Q: The target is an anti-sigma factor antagonist from Kutzneria, possibly just one domain of it, and the binder is an antibody Fv.

Target sequence: MTDPHSTLEVVREDEEHAVVVRVLGELDMATTPLLAQRLYEAESTVVPPTPVVLDLGRLRFIGSTGLALLIEHHRRCAELGIELRLVADHNAVLKPLHLTSLDTIFTVVPTMRQALDIEG

Starting binder: VH: QVQLVQSGAEVKKPGASVKVSCKASGYTFTNATIHWVRQAPGQGLEWMGWILPLFDWTNYTQMFQGRVTMTRDTSISTAYMEVSRLRSDDTAVYYCARIPSSGEPGYGMDVWGKGTTVTVSS VL: QSALTQPPSASGSPGQSVTISCTGTSSDIGYRNYVSWYQQHPGKAPKLMIYEVSKRPSGVPDRFSGSKSGNTASLTVSGLQAEDEADYYCSSRLSSGRRVFGGGTKLTVL

Structure prediction before any mutation:
Amino acid sequence: MTDPHSTLEVVREDEEHAVVVRVLGELDMATTPLLAQRLYEAESTVVPPTPVVLDLGRLRFIGSTGLALLIEHHRRCAELGIELRLVADHNAVLKPLHLTSLDTIFTVVPTMRQALDIEG
Amino acid sequence: QVQLVQSGAEVKKPGASVKVSCKASGYTFTNATIHWVRQAPGQGLEWMGWILPLFDWTNYTQMFQGRVTMTRDTSISTAYMEVSRLRSDDTAVYYCARIPSSGEPGYGMDVWGKGTTVTVSS
Amino acid sequence: QSALTQPPSASGSPGQSVTISCTGTSSDIGYRNYVSWYQQHPGKAPKLMIYEVSKRPSGVPDRFSGSKSGNTASLTVSGLQAEDEADYYCSSRLSSGRRVFGGGTKLTVL
């Protein structure tokens, strides 16, 4: 079993109108390969207009390699005509995005409901 | 005070290249995306692309077909836009503008340079 | 061609209201709330008037308002004044982070 304090857990959930990839733990040089593989798999299976939703809500840390991974997959999704939506509402994710201006490029929403366009 | 200062007007012949500079002050250069927008005489605004300075990450409109390069020098807070193989229909005012990192994801281009007139004539 | 369609002109008398439309698709105007509006006087750089569909930056008077319904955004200028005579551009952000502009509307104050 992985150490939940020093590792990354990635869970995929296929929703009716989205492919959801949930991430828990820390995203750094050691753990980005796992997420990269799971994002690649999700991106290879969706058909537009179905989005890929990356839920970062339980990510405790994202380092520079994690940000570079997000850039790479945003670019790949754009090339494939796939929308990538990020879910985050906490400083461990939001502050790095703001300090790097990535929040001006990425679609970042605070809740999964907003990411899935759920209306009561 | 946030400011974008652009280089002066340029006159070029078809087939040449032009490089326009945009020097930022009054904010942390890497906390905003720099966009380039041109406007031909009597025409509307045309988005050309952006550069995200920290990562040297760019995205260009397809219309330029590899003729545009956007770069930056973070040590002097300056963005650059170069158009190669100039044509007469590249005659325009070229603006730089920033979109700052904010808590509002739909924020717009809040500070613009005064524009750089590029004239391409034979 | 422009991705966003605006009427080429609009007009009104001082004190009246004028609404300028901006029509796109579900990929731009209809995509989230990334609509902005810019005012441009002759010979000047554009100025941000509205962002996030309906929000005003500091210093923009509340007689400028924005809204959208489906794939059409609207800018309303109420209490029309002579200095409002300018070109107005809508803009939207796509999911790729790219931007698009409308073709522009020349607003004339009669």
């Amino acid at each position: 079993m992985t150490d939940p304090h020093s590792t990354l857990e990635v869970v995929r959930e296929d929703e009716e109108h989205a492919v959801v990839v949930r991430v828990l733990g820390e995203l750094d040089m050691a753990t980005t390969p796992l997420l990269a593989q799971r994002l690649y798999e999700a991106e290879s299976t969706v058909v537009p207009p179905t989005p890929v939703v990356l839920d970062l809500g339980r990510l405790r840390f994202i380092g520079s390699t994690g940000l570079a991974l997000l850039i790479e997959h945003h670019r790949r999704c754009a090339e494939l005509g796939i929308e990538l939506r990020l879910v985050a509402d906490h400083n461990a994710v939001l502050k790095p995005l703001h300090l790097t201006s990535l929040d001006t490029i990425f679609t970042v929403v605070p809740t999964m409901r907003q990411a899935l366009d759920i209306e009561g | 005070q946030v400011q974008l200062v652009q280089s002066g007007a340029e006159v070029k012949k078809p087939g040449a290249s032009v490089k326009v500079s945009c020097k930022a002050s009054g904010y942390t250069f890497t906390n905003a995306t720099i966009h380039w927008v041109r406007q031909a005489p009597g025409q509307g605004l045309e988005w050309m692309g952006w550069i995200l300075p920290l990562f040297d990450w760019t995205n260009y409109t397809q219309m330029f077909q590899g003729r545009v390069t956007m770069t930056r020098d973070t040590s002097i807070s300056t963005a650059y836009m170069e158009v190669s193989r100039l044509r007469s229909d590249d005659t325009a005012v070229y603006y730089c503008a920033r979109i700052p990192s904010s808590g509002e994801p739909g924020y717009g281009m809040d500070v613009w340079g005064k524009g750089t007139t590029v004239t391409v004539s034979s | 061609q422009s991705a966003l369609t605006q009427p080429p002109s609009a007009s009104g008398s001082p004190g009246q209201s004028v609404t300028i439309s901006c029509t796109g698709t579900s990929s731009d105007i209809g995509y989230r709330n990334y609509v902005s509006w810019y005012q441009q006087h002759p010979g000047k750089a554009p100025k941000l008037m509205i962002y996030e569909v309906s929000k005003r930056p500091s210093g923009v008077p509340d007689r400028f308002s924005g809204s959208k319904s489906g794939n059409t955004a609207s800018l309303t200028v109420s209490g029309l004044q002579a200095e409002d005579e300018a070109d107005y551009y809508c803009s939207s952000r796509l999911s790729s982070g790219r931007r698009v502009f409308g073709g522009g509307t020349k607003l004339t104050v009669l």

Where do they meet?

A: Mainly along target His98 to Thr107, and around target Ile71, His74 and Glu83. Binder residues are marked HC for heavy chain or LC for light chain, and numbered sequentially along each. All structures and outcomes here are computed predictions, so real binding may differ.

Q: Does the LC S96K substitution tend to improve or spoil binding?

A: It is predicted to spoil it badly. LC Ser96 only grazes target His74, Ala78 and Ile105, and with lysine the binder cannot be placed reliably. A long, charged side chain may not fit there. The starting design remains the baseline, the best so far, on which the next mutant is built.

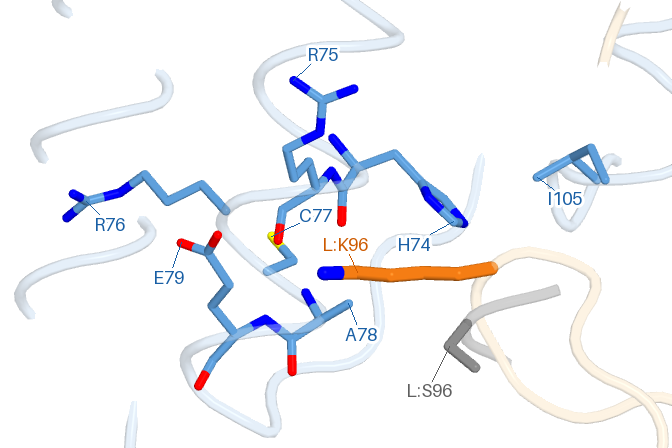
LC S96K overlaid on the earlier pose near target His74, Ala78 and Ile105, with the old side chain gray, the new one orange and target residues blue. Each close-up shows one of several predicted models, with close polar atoms joined by dashes; some don't hold up in repeat predictions, and the text doesn't count them.

Q: Suppose HC S101N were present. Would the binder be poorer?

A: Yes, a far poorer one is expected, so serine stays. Both side chains rest against target His98 and hydrogen-bond to its backbone, but only serine also bonds to target Asp103. The larger amide probably suits this spot less well than a small hydroxyl.

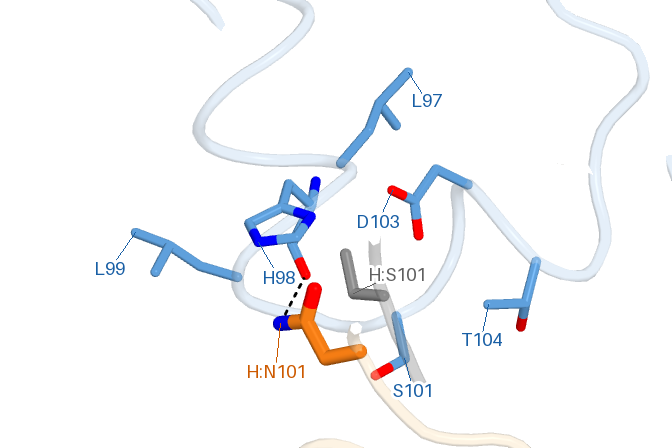
HC S101N beside target His98 and Asp103.

Q: Do HC T33A, L52F and S102K together tighten or loosen the complex?

A: They loosen the modelled complex greatly and are dropped. In the baseline, HC Thr33 lies against target Ile105, HC Leu52 meets target Ser101 and Leu102, and HC Ser102 brushes target Asp103. The mutant has no dependable structure, so lost packing, crowding and added charge cannot be told apart.

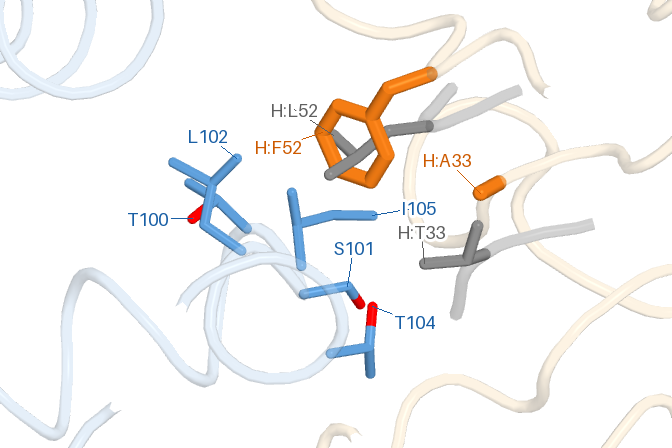
HC L52F and T33A near target Ser101, Leu102 and Ile105.

Q: Do HC W57Y, HC I99T and LC S95F improve recognition of the target?

A: Yes, predicted recognition improves, and this becomes the baseline. HC Tyr57 keeps target Ile71 but gives up tryptophan's packing with target Leu102, Ile105 and Phe106, instead meeting Arg75 and hydrogen-bonding to His74. LC Phe95 trades a backbone bond to target His74 for broader contact with the target's Gly81 to Glu83 loop. HC Thr99 touches target Thr104 as isoleucine does. The new aromatic contacts may outweigh the losses, which include LC Arg32's salt bridge to target Asp117, but no substitution is isolated.

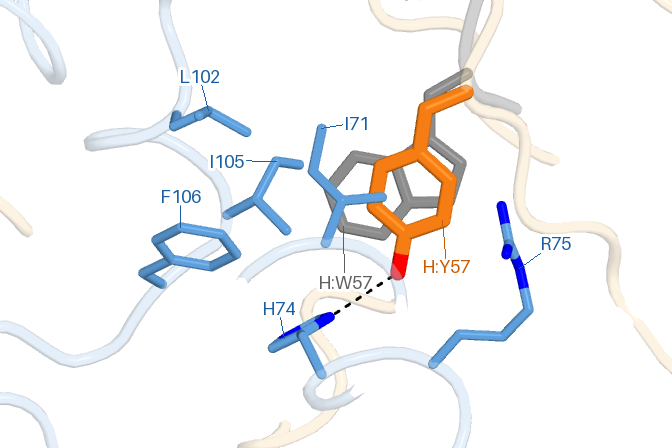
HC W57Y among target Ile71, His74 and Arg75.

Q: Predict the effect of HC S101T, LC Y34I and LC G97K on complex formation.

A: It is predicted to be strongly disfavoured, so the baseline stands. HC Ser101 bonds to target His98 and Asp103, while LC Tyr34 and LC Gly97 only skim the target. With no trustworthy placement for the mutant, crowding by threonine's methyl or the lysine is only a guess.

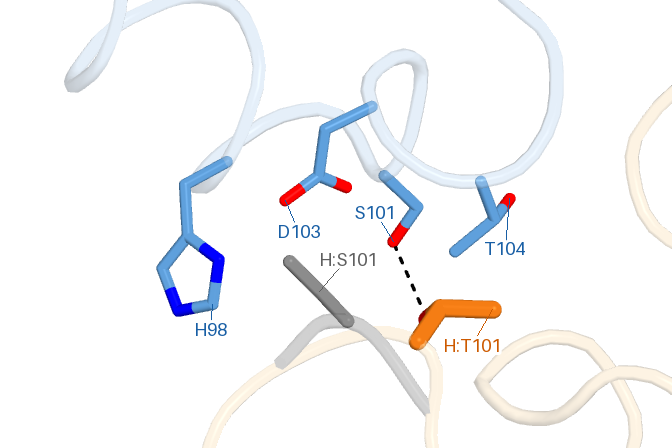
HC S101T near target His98 and Asp103.

Q: Do HC L52M, HC Y57F and LC Y31F improve or spoil binding?

A: They are expected to spoil it severely, and none is kept. HC Leu52 sits against target Ser101 and Leu102. HC Tyr57 hydrogen-bonds to target His74, and LC Tyr31 to target Glu83 and Thr107. Removing both hydroxyls could cost those bonds, though the mutant's contacts are too uncertain to confirm it.

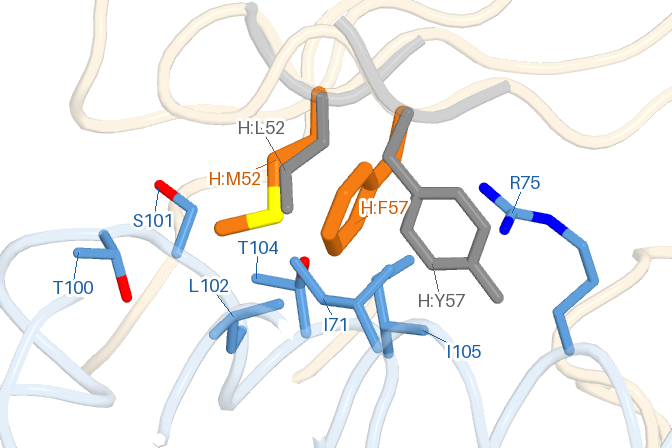
HC Y57F and L52M overlaid on the earlier pose near target Ile71, Arg75 and Leu102.

Q: With LC Y34W, would the binder be poorer?

A: No, it is predicted to be about as good, and tyrosine stays. Tryptophan turns a glancing contact with target Thr107 into proper packing, but LC Tyr31 loses its hydrogen bond to that same residue. The two effects may cancel.

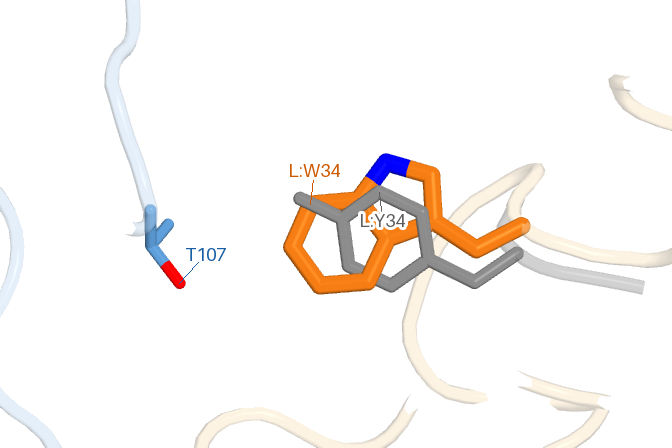
LC Y34W beside target Thr107.

Q: Do HC P100R, HC S101M and LC R32N tighten or loosen the complex?

A: The computed complex is much looser, so they are discarded. HC Met101 leans on target Leu99 and Ser101 but lacks serine's bonds to target His98 and Asp103, a plausible cost. LC Asn32 removes a positive charge near target Arg85, yet loses arginine's packing with target Thr107. HC position 100 hardly reaches target Thr104 either way.

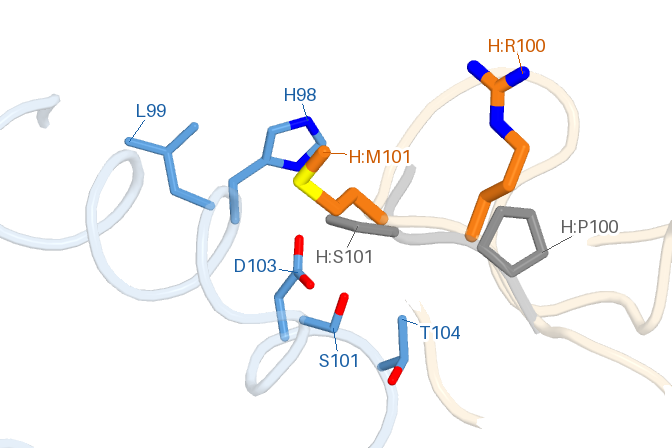
HC S101M and P100R near target His98, Leu99 and Thr104.

Q: Does HC T33V confer improved recognition?

A: Yes, recognition is predicted to improve, and valine joins the baseline. HC Thr33, which in this background hydrogen-bonds to target Thr104, gives way to a valine nestled against target Ile105. Swapping hydroxyl for methyl changes size very little, which suggests that this spot prefers a nonpolar contact.

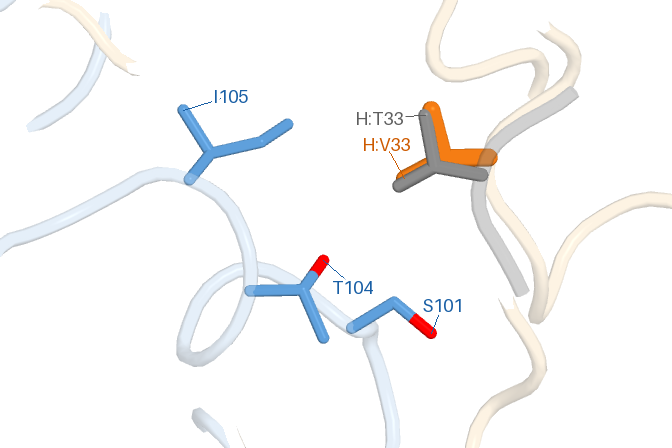
HC T33V beside target Thr104 and Ile105.

Q: What would HC F55Y, HC N59R and LC R93E do to complex formation?

A: It is predicted to be heavily disfavoured, leaving the baseline unchanged. HC Phe55 occupies a largely nonpolar patch of target Leu67, Ile71, Thr100 and Leu102. LC Arg93 bonds to the backbone of target Asp103, Thr104 and Phe106, while HC Asn59 has no lasting contact. No reliable arrangement emerges for the mutant, but burying a hydroxyl could be costly, and glutamate cannot replace arginine as a donor to backbone carbonyls.

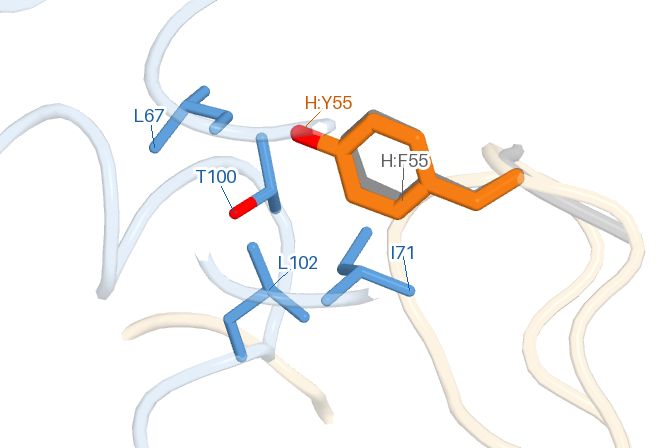
HC F55Y overlaid on the earlier pose among target Leu67, Ile71, Thr100 and Leu102.

Q: Do HC L54G, LC Y34F and LC R93N tend to improve or spoil binding?

A: They tend to spoil predicted binding and are not kept. HC Gly54 loses leucine's contact with target Thr100, and LC Phe34 loses a faint one with target Thr107. LC Asn93 merely brushes target Thr104, presumably too short to make arginine's backbone bonds.

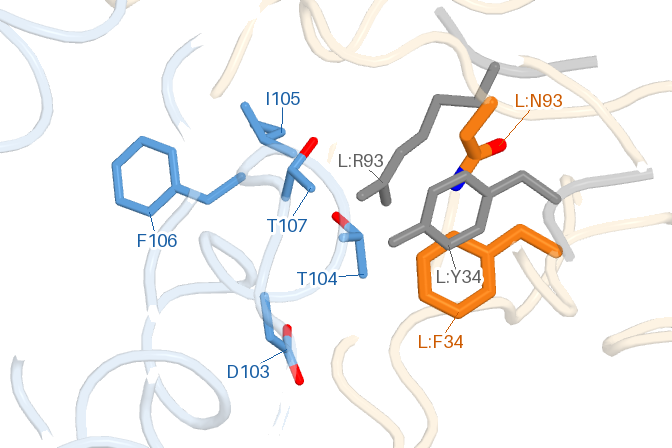
LC R93N and Y34F along target Asp103 to Thr107.

Q: Suppose HC T99I, LC Y31F and LC F95N were present. Would binding be poorer?

A: No, it is expected to be about the same, so the baseline holds. HC Ile99 keeps the contact with target Thr104. LC Phe31 loses tyrosine's bonds to target Glu83 and Thr107 but rests against the latter. LC Asn95 leaves target Gly81 and Ile82, while its backbone gains a bond to target Thr107. Gains and losses seem to balance.

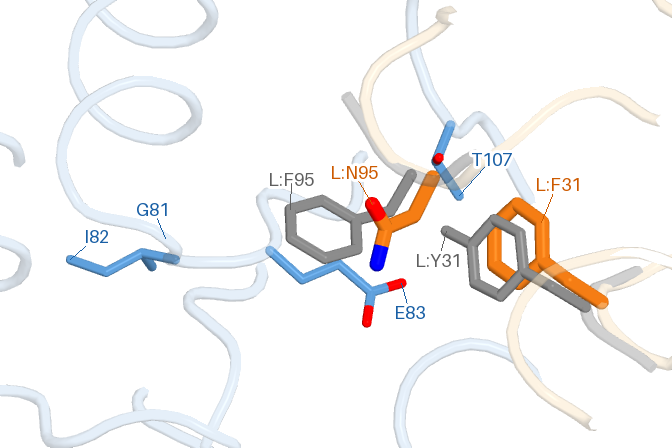
LC F95N and Y31F near target Gly81, Glu83 and Thr107.

Q: Do HC T99I, LC G30R and LC Y31F tighten or loosen the complex?

A: They tighten the modelled complex, and all three enter the baseline. Where LC Gly30 has no stable contact, arginine forms a salt bridge with target Glu119. LC Phe31 shifts from target Glu83 and Thr107 to Asp117 and Glu119, and HC Ile99 still meets target Thr104. The previous mutant shares two of these substitutions, which points to the salt bridge, but it also differs at LC position 95, so the credit is uncertain.

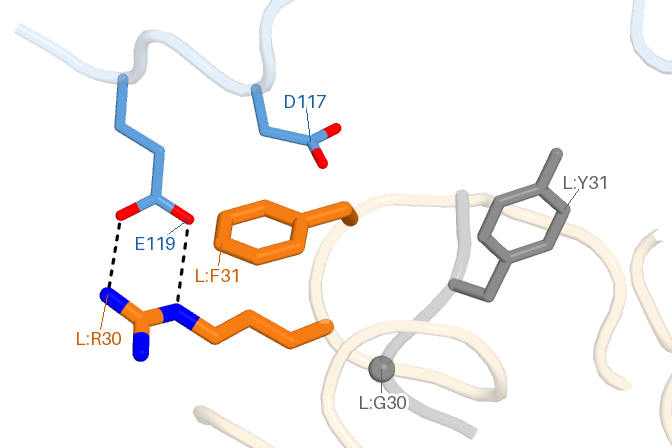
LC Y31F and G30R beside target Asp117 and Glu119, with the old binder overlaid on the new pose.

Q: Do HC L54Q, HC F55N and LC S96A improve recognition?

A: No, predicted recognition worsens sharply, and they are dropped. HC Gln54 still reaches target Thr100, but HC Asn55 only grazes target Ile71, where phenylalanine covers Ile71, Thr100 and Leu102. LC Ala96 also loses a backbone bond to target His74. The lost hydrophobic packing is a likely contributor.

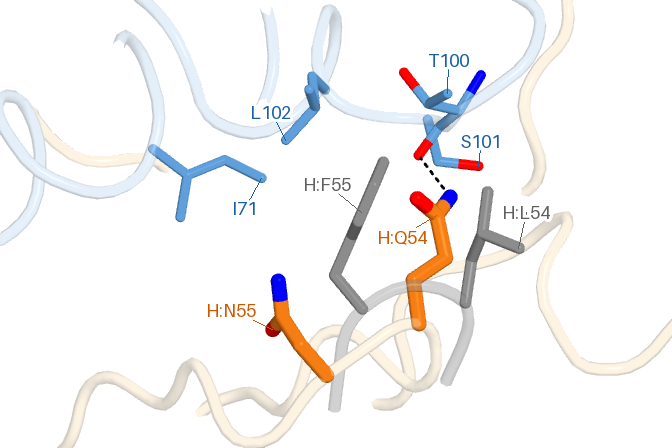
HC F55N and L54Q near target Ile71, Thr100 and Leu102.

Q: Predict how HC I99T, LC R93P and LC S96T affect complex formation.

A: It is predicted to be much less favourable, so none is carried forward. HC Thr99 loses touch with target Thr104, and LC Thr96 exchanges the bond to target His74 for contact with Ala78. LC Pro93 makes none of arginine's bonds to the target backbone and may also reshape its own loop.

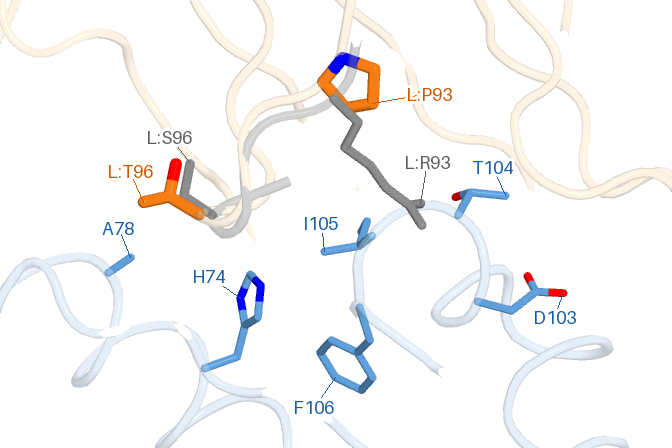
LC R93P and S96T near target His74, Ala78 and Asp103 to Phe106.

Q: Which design is best overall?

A: The one carrying HC T33V and W57Y with LC G30R, Y31F and S95F, with HC position 99 back to isoleucine. It is predicted to bind far better than the start, through a confidently modelled interface.

Its sequence: VH: QVQLVQSGAEVKKPGASVKVSCKASGYTFTNAVIHWVRQAPGQGLEWMGWILPLFDYTNYTQMFQGRVTMTRDTSISTAYMEVSRLRSDDTAVYYCARIPSSGEPGYGMDVWGKGTTVTVSS VL: QSALTQPPSASGSPGQSVTISCTGTSSDIRFRNYVSWYQQHPGKAPKLMIYEVSKRPSGVPDRFSGSKSGNTASLTVSGLQAEDEADYYCSSRLFSGRRVFGGGTKLTVL

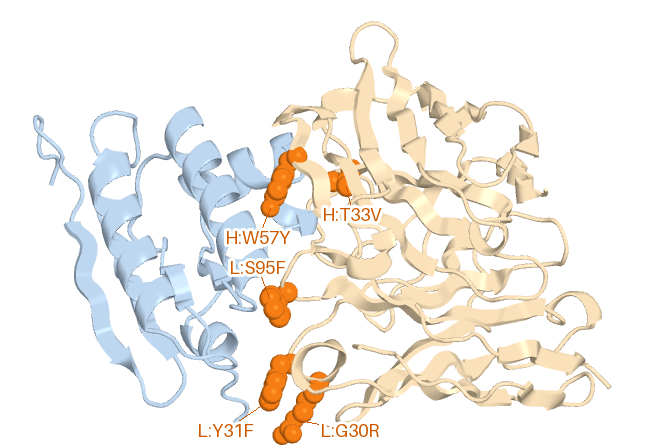
The whole final complex, with the target pale blue, the binder pale orange and side chains that differ from the start as orange spheres.

Q: What does this target want from a binder?

A: The predictions favour a nonpolar core: HC Val33, Trp50 and Leu52 around target Ile105, and HC Leu54 and Phe55 over the patch of target Ile71, Thr100 and Leu102. Valine is the only improvement shown by a single substitution. Aromatic HC Tyr57 and LC Phe95 appear to suit the helix around target His74 and the following loop.

Among polar contacts, they favour a small serine at HC 101 against target His98, and LC Arg93 donating bonds to the backbone of target Asp103, Thr104 and Phe106. LC Ser96 bonds through its backbone to target His74, while LC Arg30 and Arg32 complement the acidic target residues Glu119, Glu83 and Asp117.

The predictions argue most directly against lysine at LC 96 and asparagine at HC 101. Other larger residues at HC 101, more polar ones at HC 55 and replacements for LC Arg93 also look best avoided, though that evidence comes from combined substitutions.